# Designing a nanobody against an ATPase from Marivirga lumbricoides

Target ATPase (possibly a single domain of it): MVAIEQINYIKSPSSKIYKTLTTQEGLSNIWTPKLKVKPEIGFVNEFDFDEGYLTKMKVQELRGNKWVLWECIDSDPEWVETKVSFELSENENVTTIVLKHFDWKEMTGFYRWCNYNWAMFLWRLKKYCEK

Starting nanobody (VHH): DVQLVESGGGLVQPGGSLRLSCAASGRTVSTYAMGWFRQAPGKAREFVVAINWEGFIFDAVSLEGRFTISRDNAKNTVYLQINSLRPEDTAVYYCASTGRPDAKFFHREEVYAYWGQGTLVTVSS

Structure prediction before any mutation:
Amino acid sequence: MVAIEQINYIKSPSSKIYKTLTTQEGLSNIWTPKLKVKPEIGFVNEFDFDEGYLTKMKVQELRGNKWVLWECIDSDPEWVETKVSFELSENENVTTIVLKHFDWKEMTGFYRWCNYNWAMFLWRLKKYCEK
Amino acid sequence: DVQLVESGGGLVQPGGSLRLSCAASGRTVSTYAMGWFRQAPGKAREFVVAINWEGFIFDAVSLEGRFTISRDNAKNTVYLQINSLRPEDTAVYYCASTGRPDAKFFHREEVYAYWGQGTLVTVSS
């Protein structure tokens, strides 16, 4: 099993970052404008990438302002059964975020492309939350 | 109107090399993902290799790096270099361009909106 792991330091409260990662308004500004998202355990988030190529992420765990865990239940075959987590830790004016996309079967070209895209996702999250 | 025109197909011997061209009009090849797919007789079309707007390239792992994509922005043209040709590489090769410039799943044919007519590559056995 292989994991993508990314870290970022965002000058924003963890509450704003958590809200951005768990709501339609937030995720539509940093990931895809076509989505259906609710911060409810068991809800299946839907992200429309690439002209109707739908990705479905089941919300498995939520701890307010600290933790989000999704499981991919439908998407590209390499994503199915993988998990995405966001861990938030706020110290004074800075929140540390650790993103993991884990349970990949192998390090493919698509894995490497996703590794780049997750870094860009965190950069967009940082820019959005710090304005 | 987006149009993609492949050329360079033909009959080649095993172990040989071939370079396919895809001339584009109606869009700039550097601003979208451009991909090569192939379809052998009686089989589903499969991903070969792609390049996106940022220059990221990846190919199908099963092809063992024998297929290389490049582009010439001045000629608005994408190339497929095929090396160490094998009989199983016999197929119609298609050039394609994504519907969105920022397509994330550009190894998936579902995200490609514009397709060329295809060019046949035959590898003699």

The site has two parts. Target loops present the acidic D50, E51 and D76 among the aromatic F49 and Y53, while helices supply a largely aromatic surface that includes W79, G109, F110, W113 and Y116. The starting nanobody lays CDR2 against the helical surface, and its CDR3 spans both parts. Residues are numbered sequentially along each chain, not by an antibody scheme.

All structures and effects on binding are computed rather than measured. Each candidate is made from, and compared with, the template, meaning the best design so far.

## 1. F58E

Binder F58, in CDR2, rests against target G109, F110 and W113. With glutamate here, the candidate is predicted to bind far worse. No reliable complex emerges, plausibly because a charge is costly to bury against this nonpolar patch.

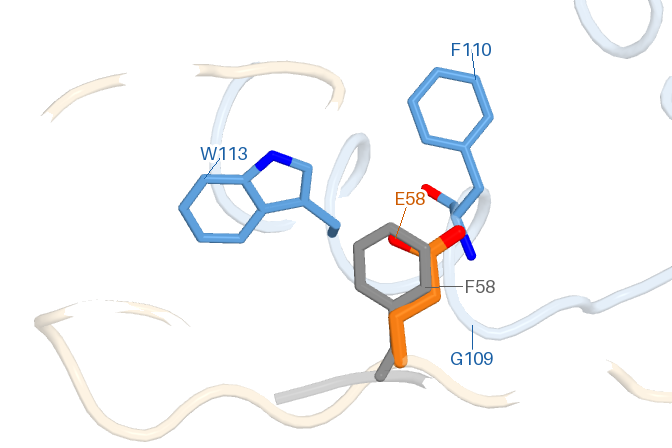
F58E beside target G109, F110 and W113, with the old side chain in gray, the new one in orange and target residues in blue. In every panel, a dashed line is a polar contact in that particular model; some don't hold up in repeat predictions, and the text doesn't count them.

## 2. V111K

Lysine replaces V111, a CDR3 residue that touches target D50 and Y53. Predicted binding is far worse, and the nanobody cannot be placed with confidence. Despite the acids nearby, a long, charged side chain may not fit where the compact valine sits.

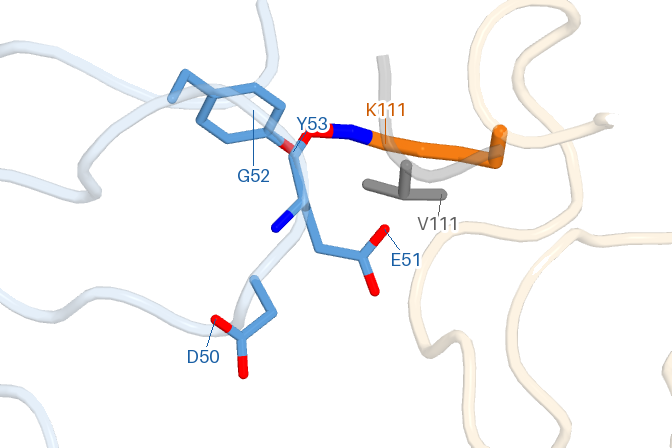
V111K with target D50, E51, G52 and Y53.

## 3. K104F

In CDR3, K104 lies against target F49, makes backbone hydrogen bonds to D50 and W113, and sits near the like charge of target R124. The phenylalanine candidate is predicted to bind better and becomes the template.

The earlier packing and backbone bonds remain, and the ring also reaches target W79, F110, W113 and N117. Filling this aromatic pocket probably helps, as may removing the repulsion with R124.

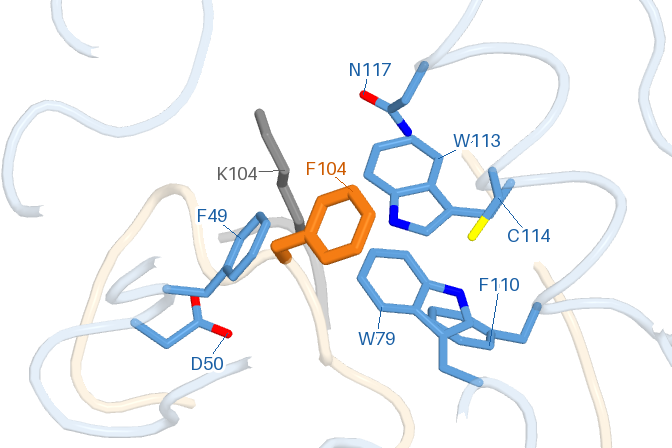
K104F among target F49, W79, F110, W113 and N117.

## 4. F104T

Threonine takes the place of binder F104, whose ring contacts target F49, W79, F110, W113 and N117. This candidate is predicted to bind worse. The backbone bonds survive and binder E54 gains contact with target Y116, but the packing at 104 disappears. Threonine seems too short to reach the pocket walls.

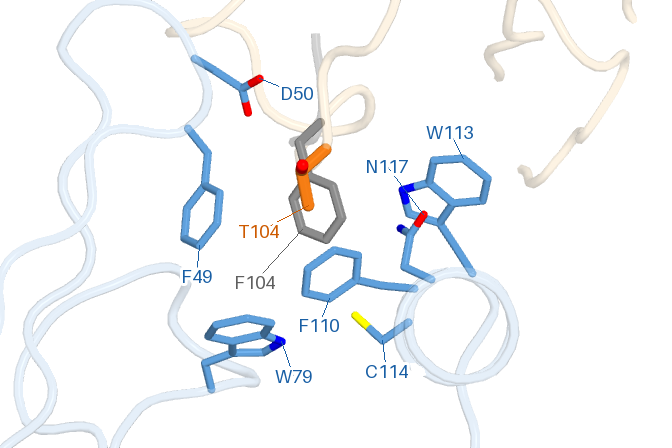
F104T with target F49, W79, F110 and W113.

## 5. F104L

The same CDR3 ring, seated among target F49, W79, F110 and W113, now becomes leucine. The result is predicted to bind far worse and gives no dependable binding geometry. Hydrophobicity alone is apparently insufficient, and a flat ring may matter, though there are no contacts to explain so large a drop.

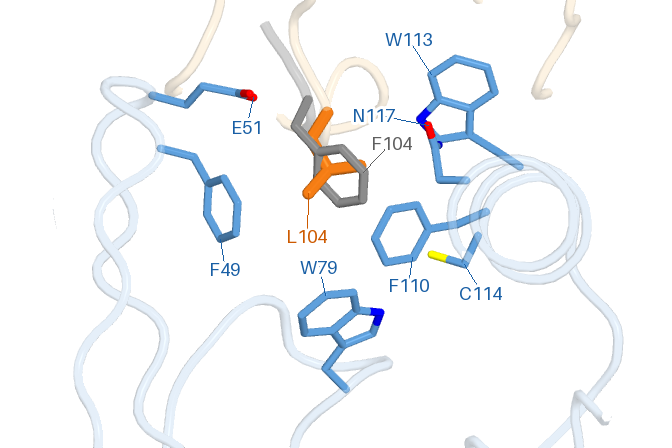
F104L with target F49, E51, W79, F110 and W113.

## 6. F58L

Leucine replaces the CDR2 phenylalanine that covers target G109, F110 and W113. The candidate is predicted to bind better, so F58L joins K104F in the template.

L58 keeps G109 and F110 but gives up W113, so added contact does not explain the gain. Taken with F58E, this suggests that the position needs a nonpolar side chain and that a smaller one fits more easily.

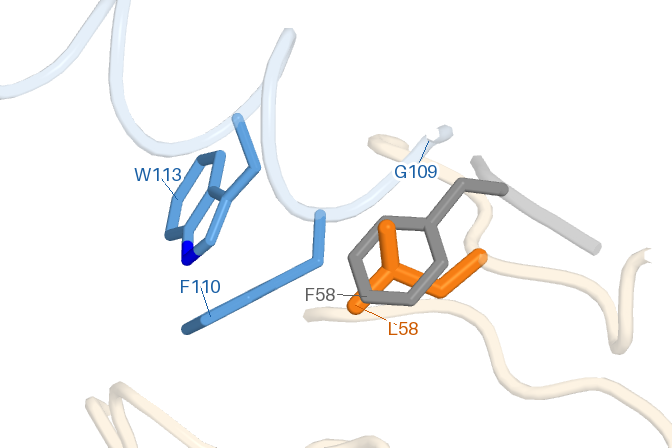
F58L next to target G109, F110 and W113.

## 7. N52D

Binder N52, in CDR2, only grazes target W113. Aspartate, similar in shape but charged, yields a candidate predicted to bind worse. D52 remains at the fringe of W113, while binder F56 gains contact with target Y116 and binder L58 with W113. The likely cost is an unpaired charge beside an aromatic surface.

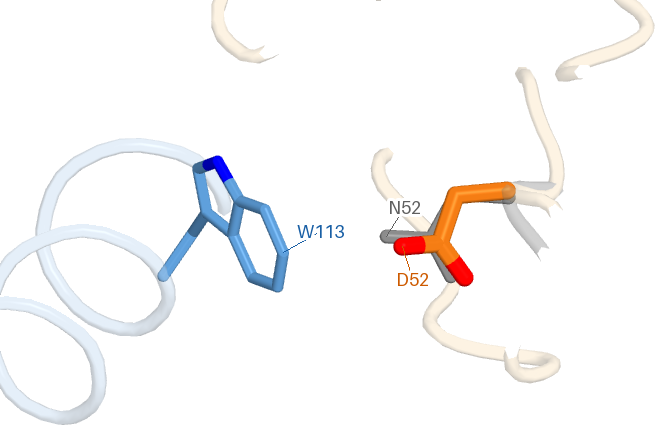
N52D near target W113.

## 8. F105W

F105 of CDR3 nestles among target F49, Y53, D76, W79 and F110, with a backbone hydrogen bond to D50. Once it is enlarged to tryptophan, the nanobody is predicted to bind worse.

W105 retains all of these and adds packing against D50. However, binder F104 loses target F49 and binder V111 loses target Y53, suggesting that the bigger ring crowds its neighbours.

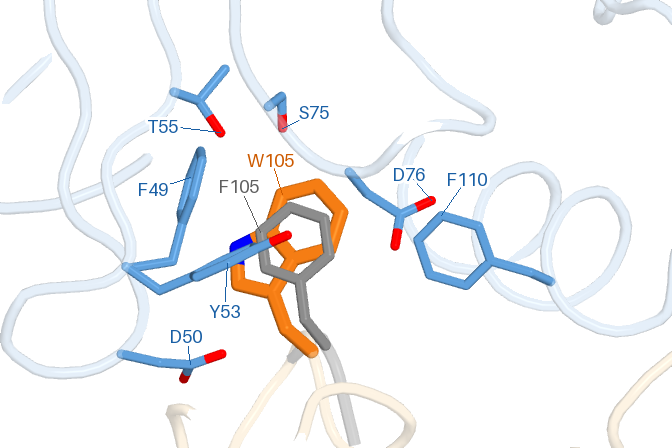
F105W among target F49, D50, Y53, D76 and F110.

## 9. F56W

Tryptophan replaces F56 in CDR2, which in the current template leans on target R112 and W113. This candidate is predicted to bind better, and F56W is carried forward with K104F and F58L. W56 holds both contacts and extends to target Y116, so the broader indole probably covers more of the helix face.

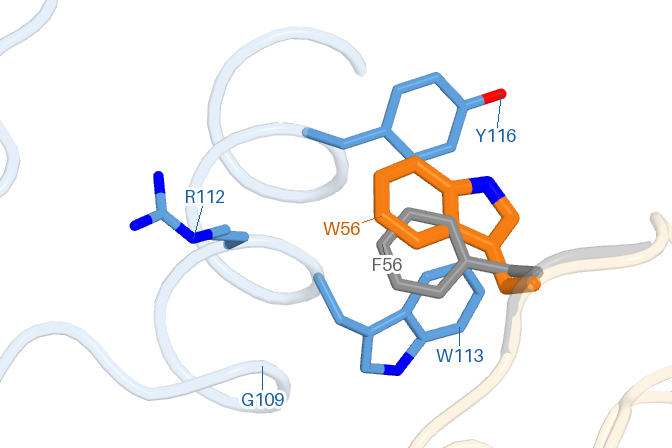
F56W with target G109, R112, W113 and Y116.

## 10. H107M

Binder H107, in CDR3, contacts target D76 and F110 and forms a hydrogen bond to D76. With methionine, predicted binding is about the same, and the template keeps histidine. M107 touches both residues without the hydrogen bond, which suggests that the bond adds little or that methionine's packing makes up for it.

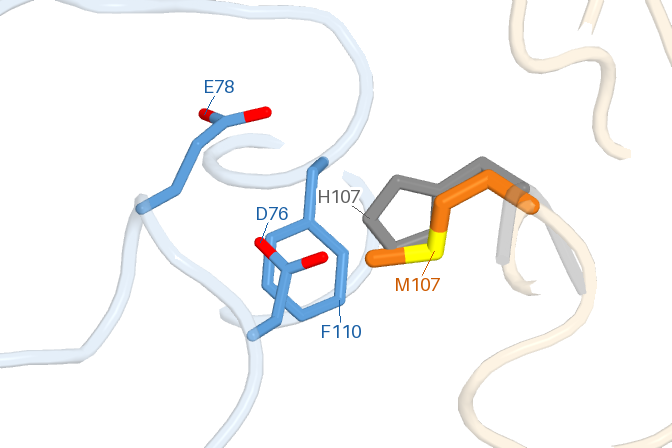
H107M beside target D76, E78 and F110.

## 11. N52D

Aspartate is tried again at binder N52, which still just brushes target W113, in a template that now carries W56. This time the candidate is predicted to bind far worse.

The nanobody shifts, and D52 presses on W113 and hydrogen-bonds to target Y116. Other contacts form too, including binder F104 with target W31, but binder E54, W56 and L58 lose their links to target Y116, R112 and G109, respectively. The added charge appears to unsettle CDR2, costing more than the new bond returns.

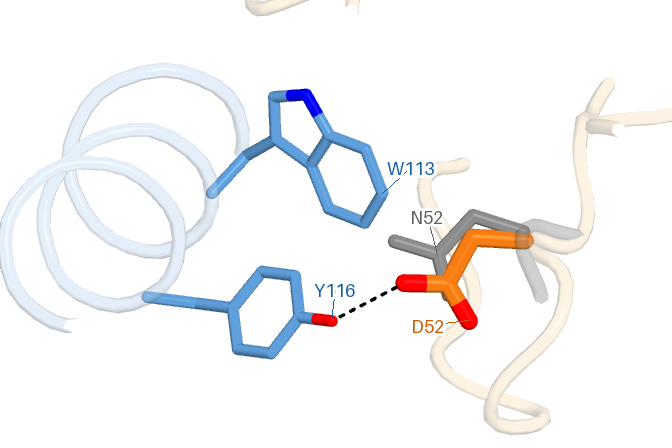
N52D with target W113 and Y116, the old binder superimposed on the new pose.

## 12. R100E

This mutation reverses the charge of R100 in CDR3, which hydrogen-bonds to the backbone of target F49 and lies along D50 and E51. The candidate is predicted to bind far worse, with no trustworthy placement on the target. Repulsion between glutamate and the acidic loop is the likely cause.

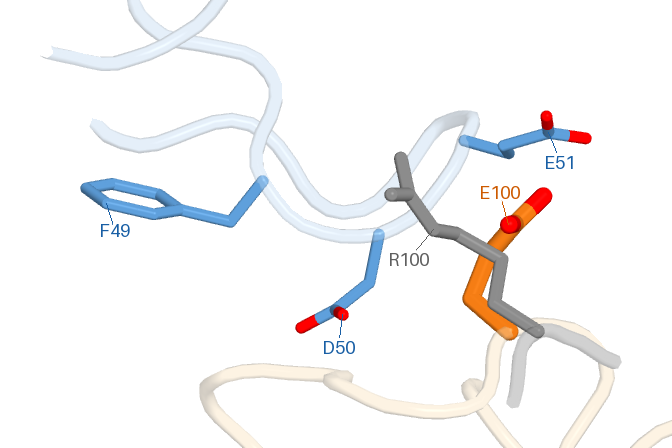
R100E near target F49, D50 and E51, the variant superimposed on the earlier design's pose.

## 13. E54D

Binder E54, in CDR2, hydrogen-bonds to target Y116. Shortening it to aspartate leaves predicted binding essentially unchanged, and E54 stays. D54 hardly reaches Y116, and binder F104 loses contact with target F49. The hydrogen bond seems to contribute little, perhaps because water competes for it.

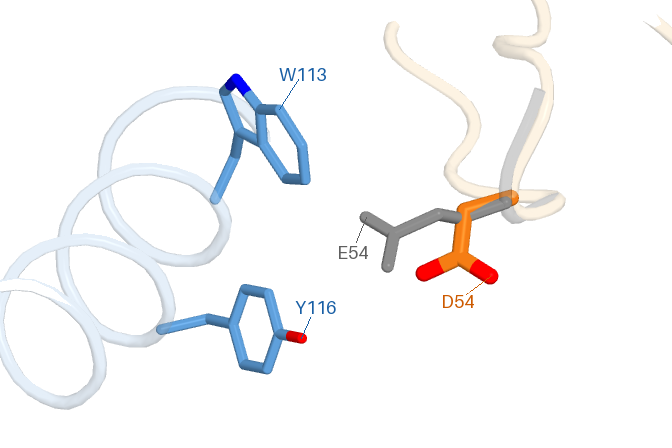
E54D beside target W113 and Y116.

## 14. A103Y

Tyrosine replaces A103, a CDR3 residue in only marginal contact with target D50. The nanobody is now predicted to bind far worse.

Y103 lies against target F49 and D50, and binder N52 gains contact with target W113, but binder V111 loses D50. The bulky ring may disturb how CDR3 sits, although these contacts hardly account for the size of the loss.

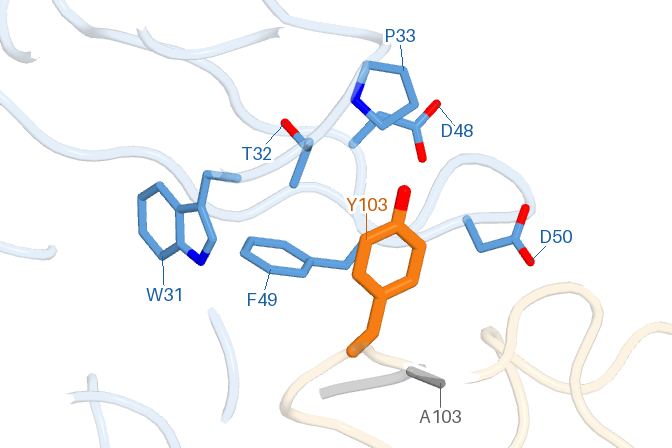
A103Y with target W31, D48, F49 and D50, the old binder superimposed on the new pose.

## 15. F105Y

This mutation adds a hydroxyl to binder F105, the ring surrounded by target F49, Y53, D76, W79 and F110. Predicted binding is worse. Y105 forms hydrogen bonds to target T55 and S75 but no longer touches F49 or W79. The new polar bonds apparently do not repay the lost aromatic packing.

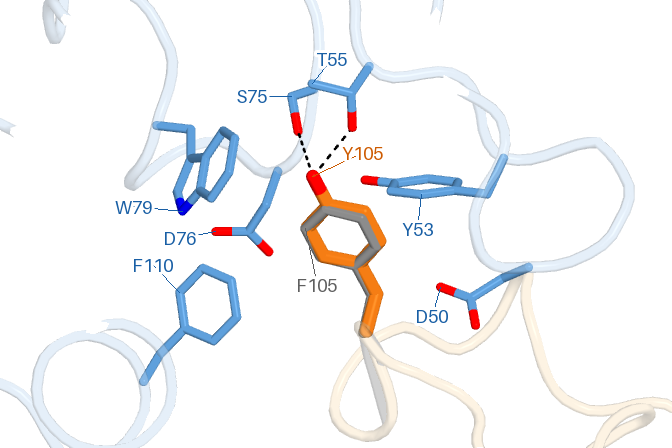
F105Y among target Y53, T55, S75, D76 and W79.

## 16. F105S

Serine removes that same ring from between target F49, Y53, D76, W79 and F110. The candidate is predicted to bind worse.

S105 hydrogen-bonds to target E51 and Y53 and keeps packing only with Y53, while its backbone bond moves from D50 to E51. Contacts rearrange elsewhere too, with binder F104 losing target F49 and binder E54 its bond to target Y116. Alongside the tryptophan and tyrosine results, this suggests a pocket matched to phenylalanine in size and polarity.

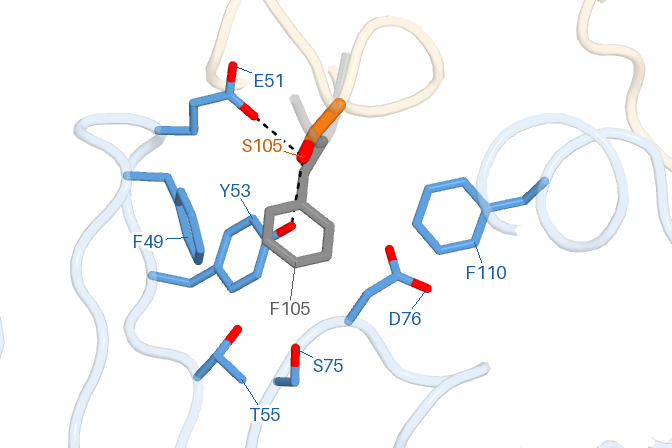
F105S with target F49, E51, Y53, D76 and F110.

## 17. F104H

Binder F104 now contacts target F49, W79, F110, W113, C114 and N117. With histidine in its place, the candidate is predicted to bind worse. H104 keeps the backbone bonds to target D50 and W113 and adds a hydrogen bond to N117, but loses the packing. A smaller, polar ring seems a poor match for this mostly nonpolar pocket.

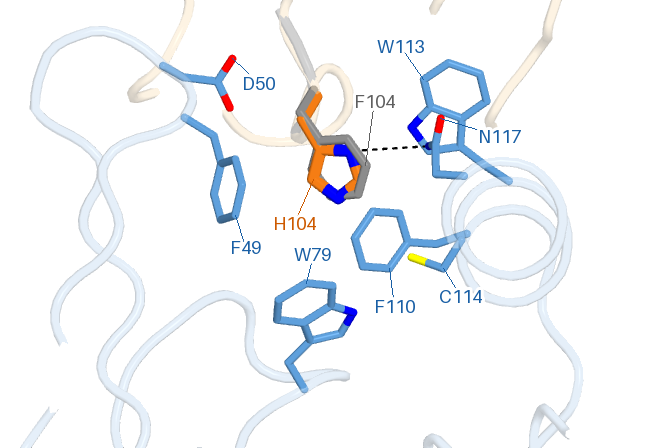
F104H among target F49, W79, W113, C114 and N117.

## 18. F104Q

Glutamine replaces binder F104 in the same pocket, lined by target F49, W79, F110, W113, C114 and N117. This candidate is also predicted to bind worse. Q104 preserves the backbone bonds and hydrogen-bonds to N117, but retains packing only with F49. Again, one polar bond appears to be worth less than a well-filled pocket.

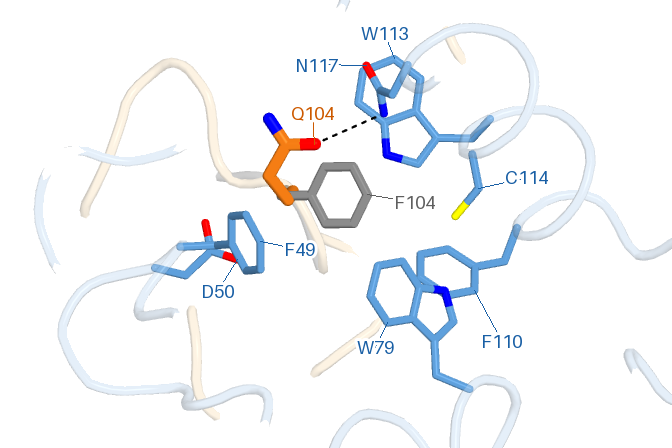
F104Q among target F49, W79, F110, W113 and N117.

## The final design

The best design is candidate 9, which carries F56W, F58L and K104F. It is predicted to bind far better than the starting nanobody, and its interface is modelled with confidence.

Final sequence: DVQLVESGGGLVQPGGSLRLSCAASGRTVSTYAMGWFRQAPGKAREFVVAINWEGWILDAVSLEGRFTISRDNAKNTVYLQINSLRPEDTAVYYCASTGRPDAFFFHREEVYAYWGQGTLVTVSS

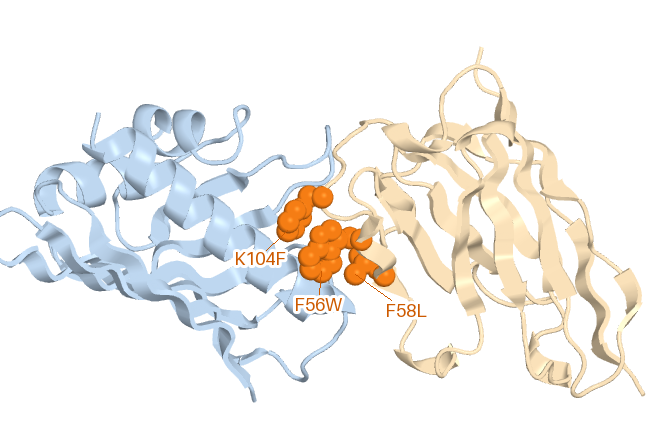
The whole final complex, with the target in pale blue, the binder in pale orange and the side chains from F56W, F58L and K104F as orange spheres.

## What this target wants from a binder

The predictions favor a CDR3 built around phenylalanines at 104 and 105, which fill the target's aromatic pocket while backbone hydrogen bonds hold the loop in place. Every alternative tried at either position fares worse, even those that add hydrogen bonds. Beside the target's acidic D50 and E51, the preferred binder residues are a positive R100, a small A103 and a compact, nonpolar V111, though each is compared with only one substitute.

In CDR2, the predictions favor a broad tryptophan at 56 across target R112, W113 and Y116, a leucine at 58 over target G109 and F110, and a neutral asparagine at 52. Binder positions 54 and 107 tolerate aspartate and methionine, respectively. Binder F106, R108 and E110 also contact the target, R108 through a salt bridge to D76, but remain untested.

On this evidence, avoid acids at binder positions 52, 58 and 100, lysine at 111, extra bulk at 103 or 105, and trading the central aromatic packing for polar contacts.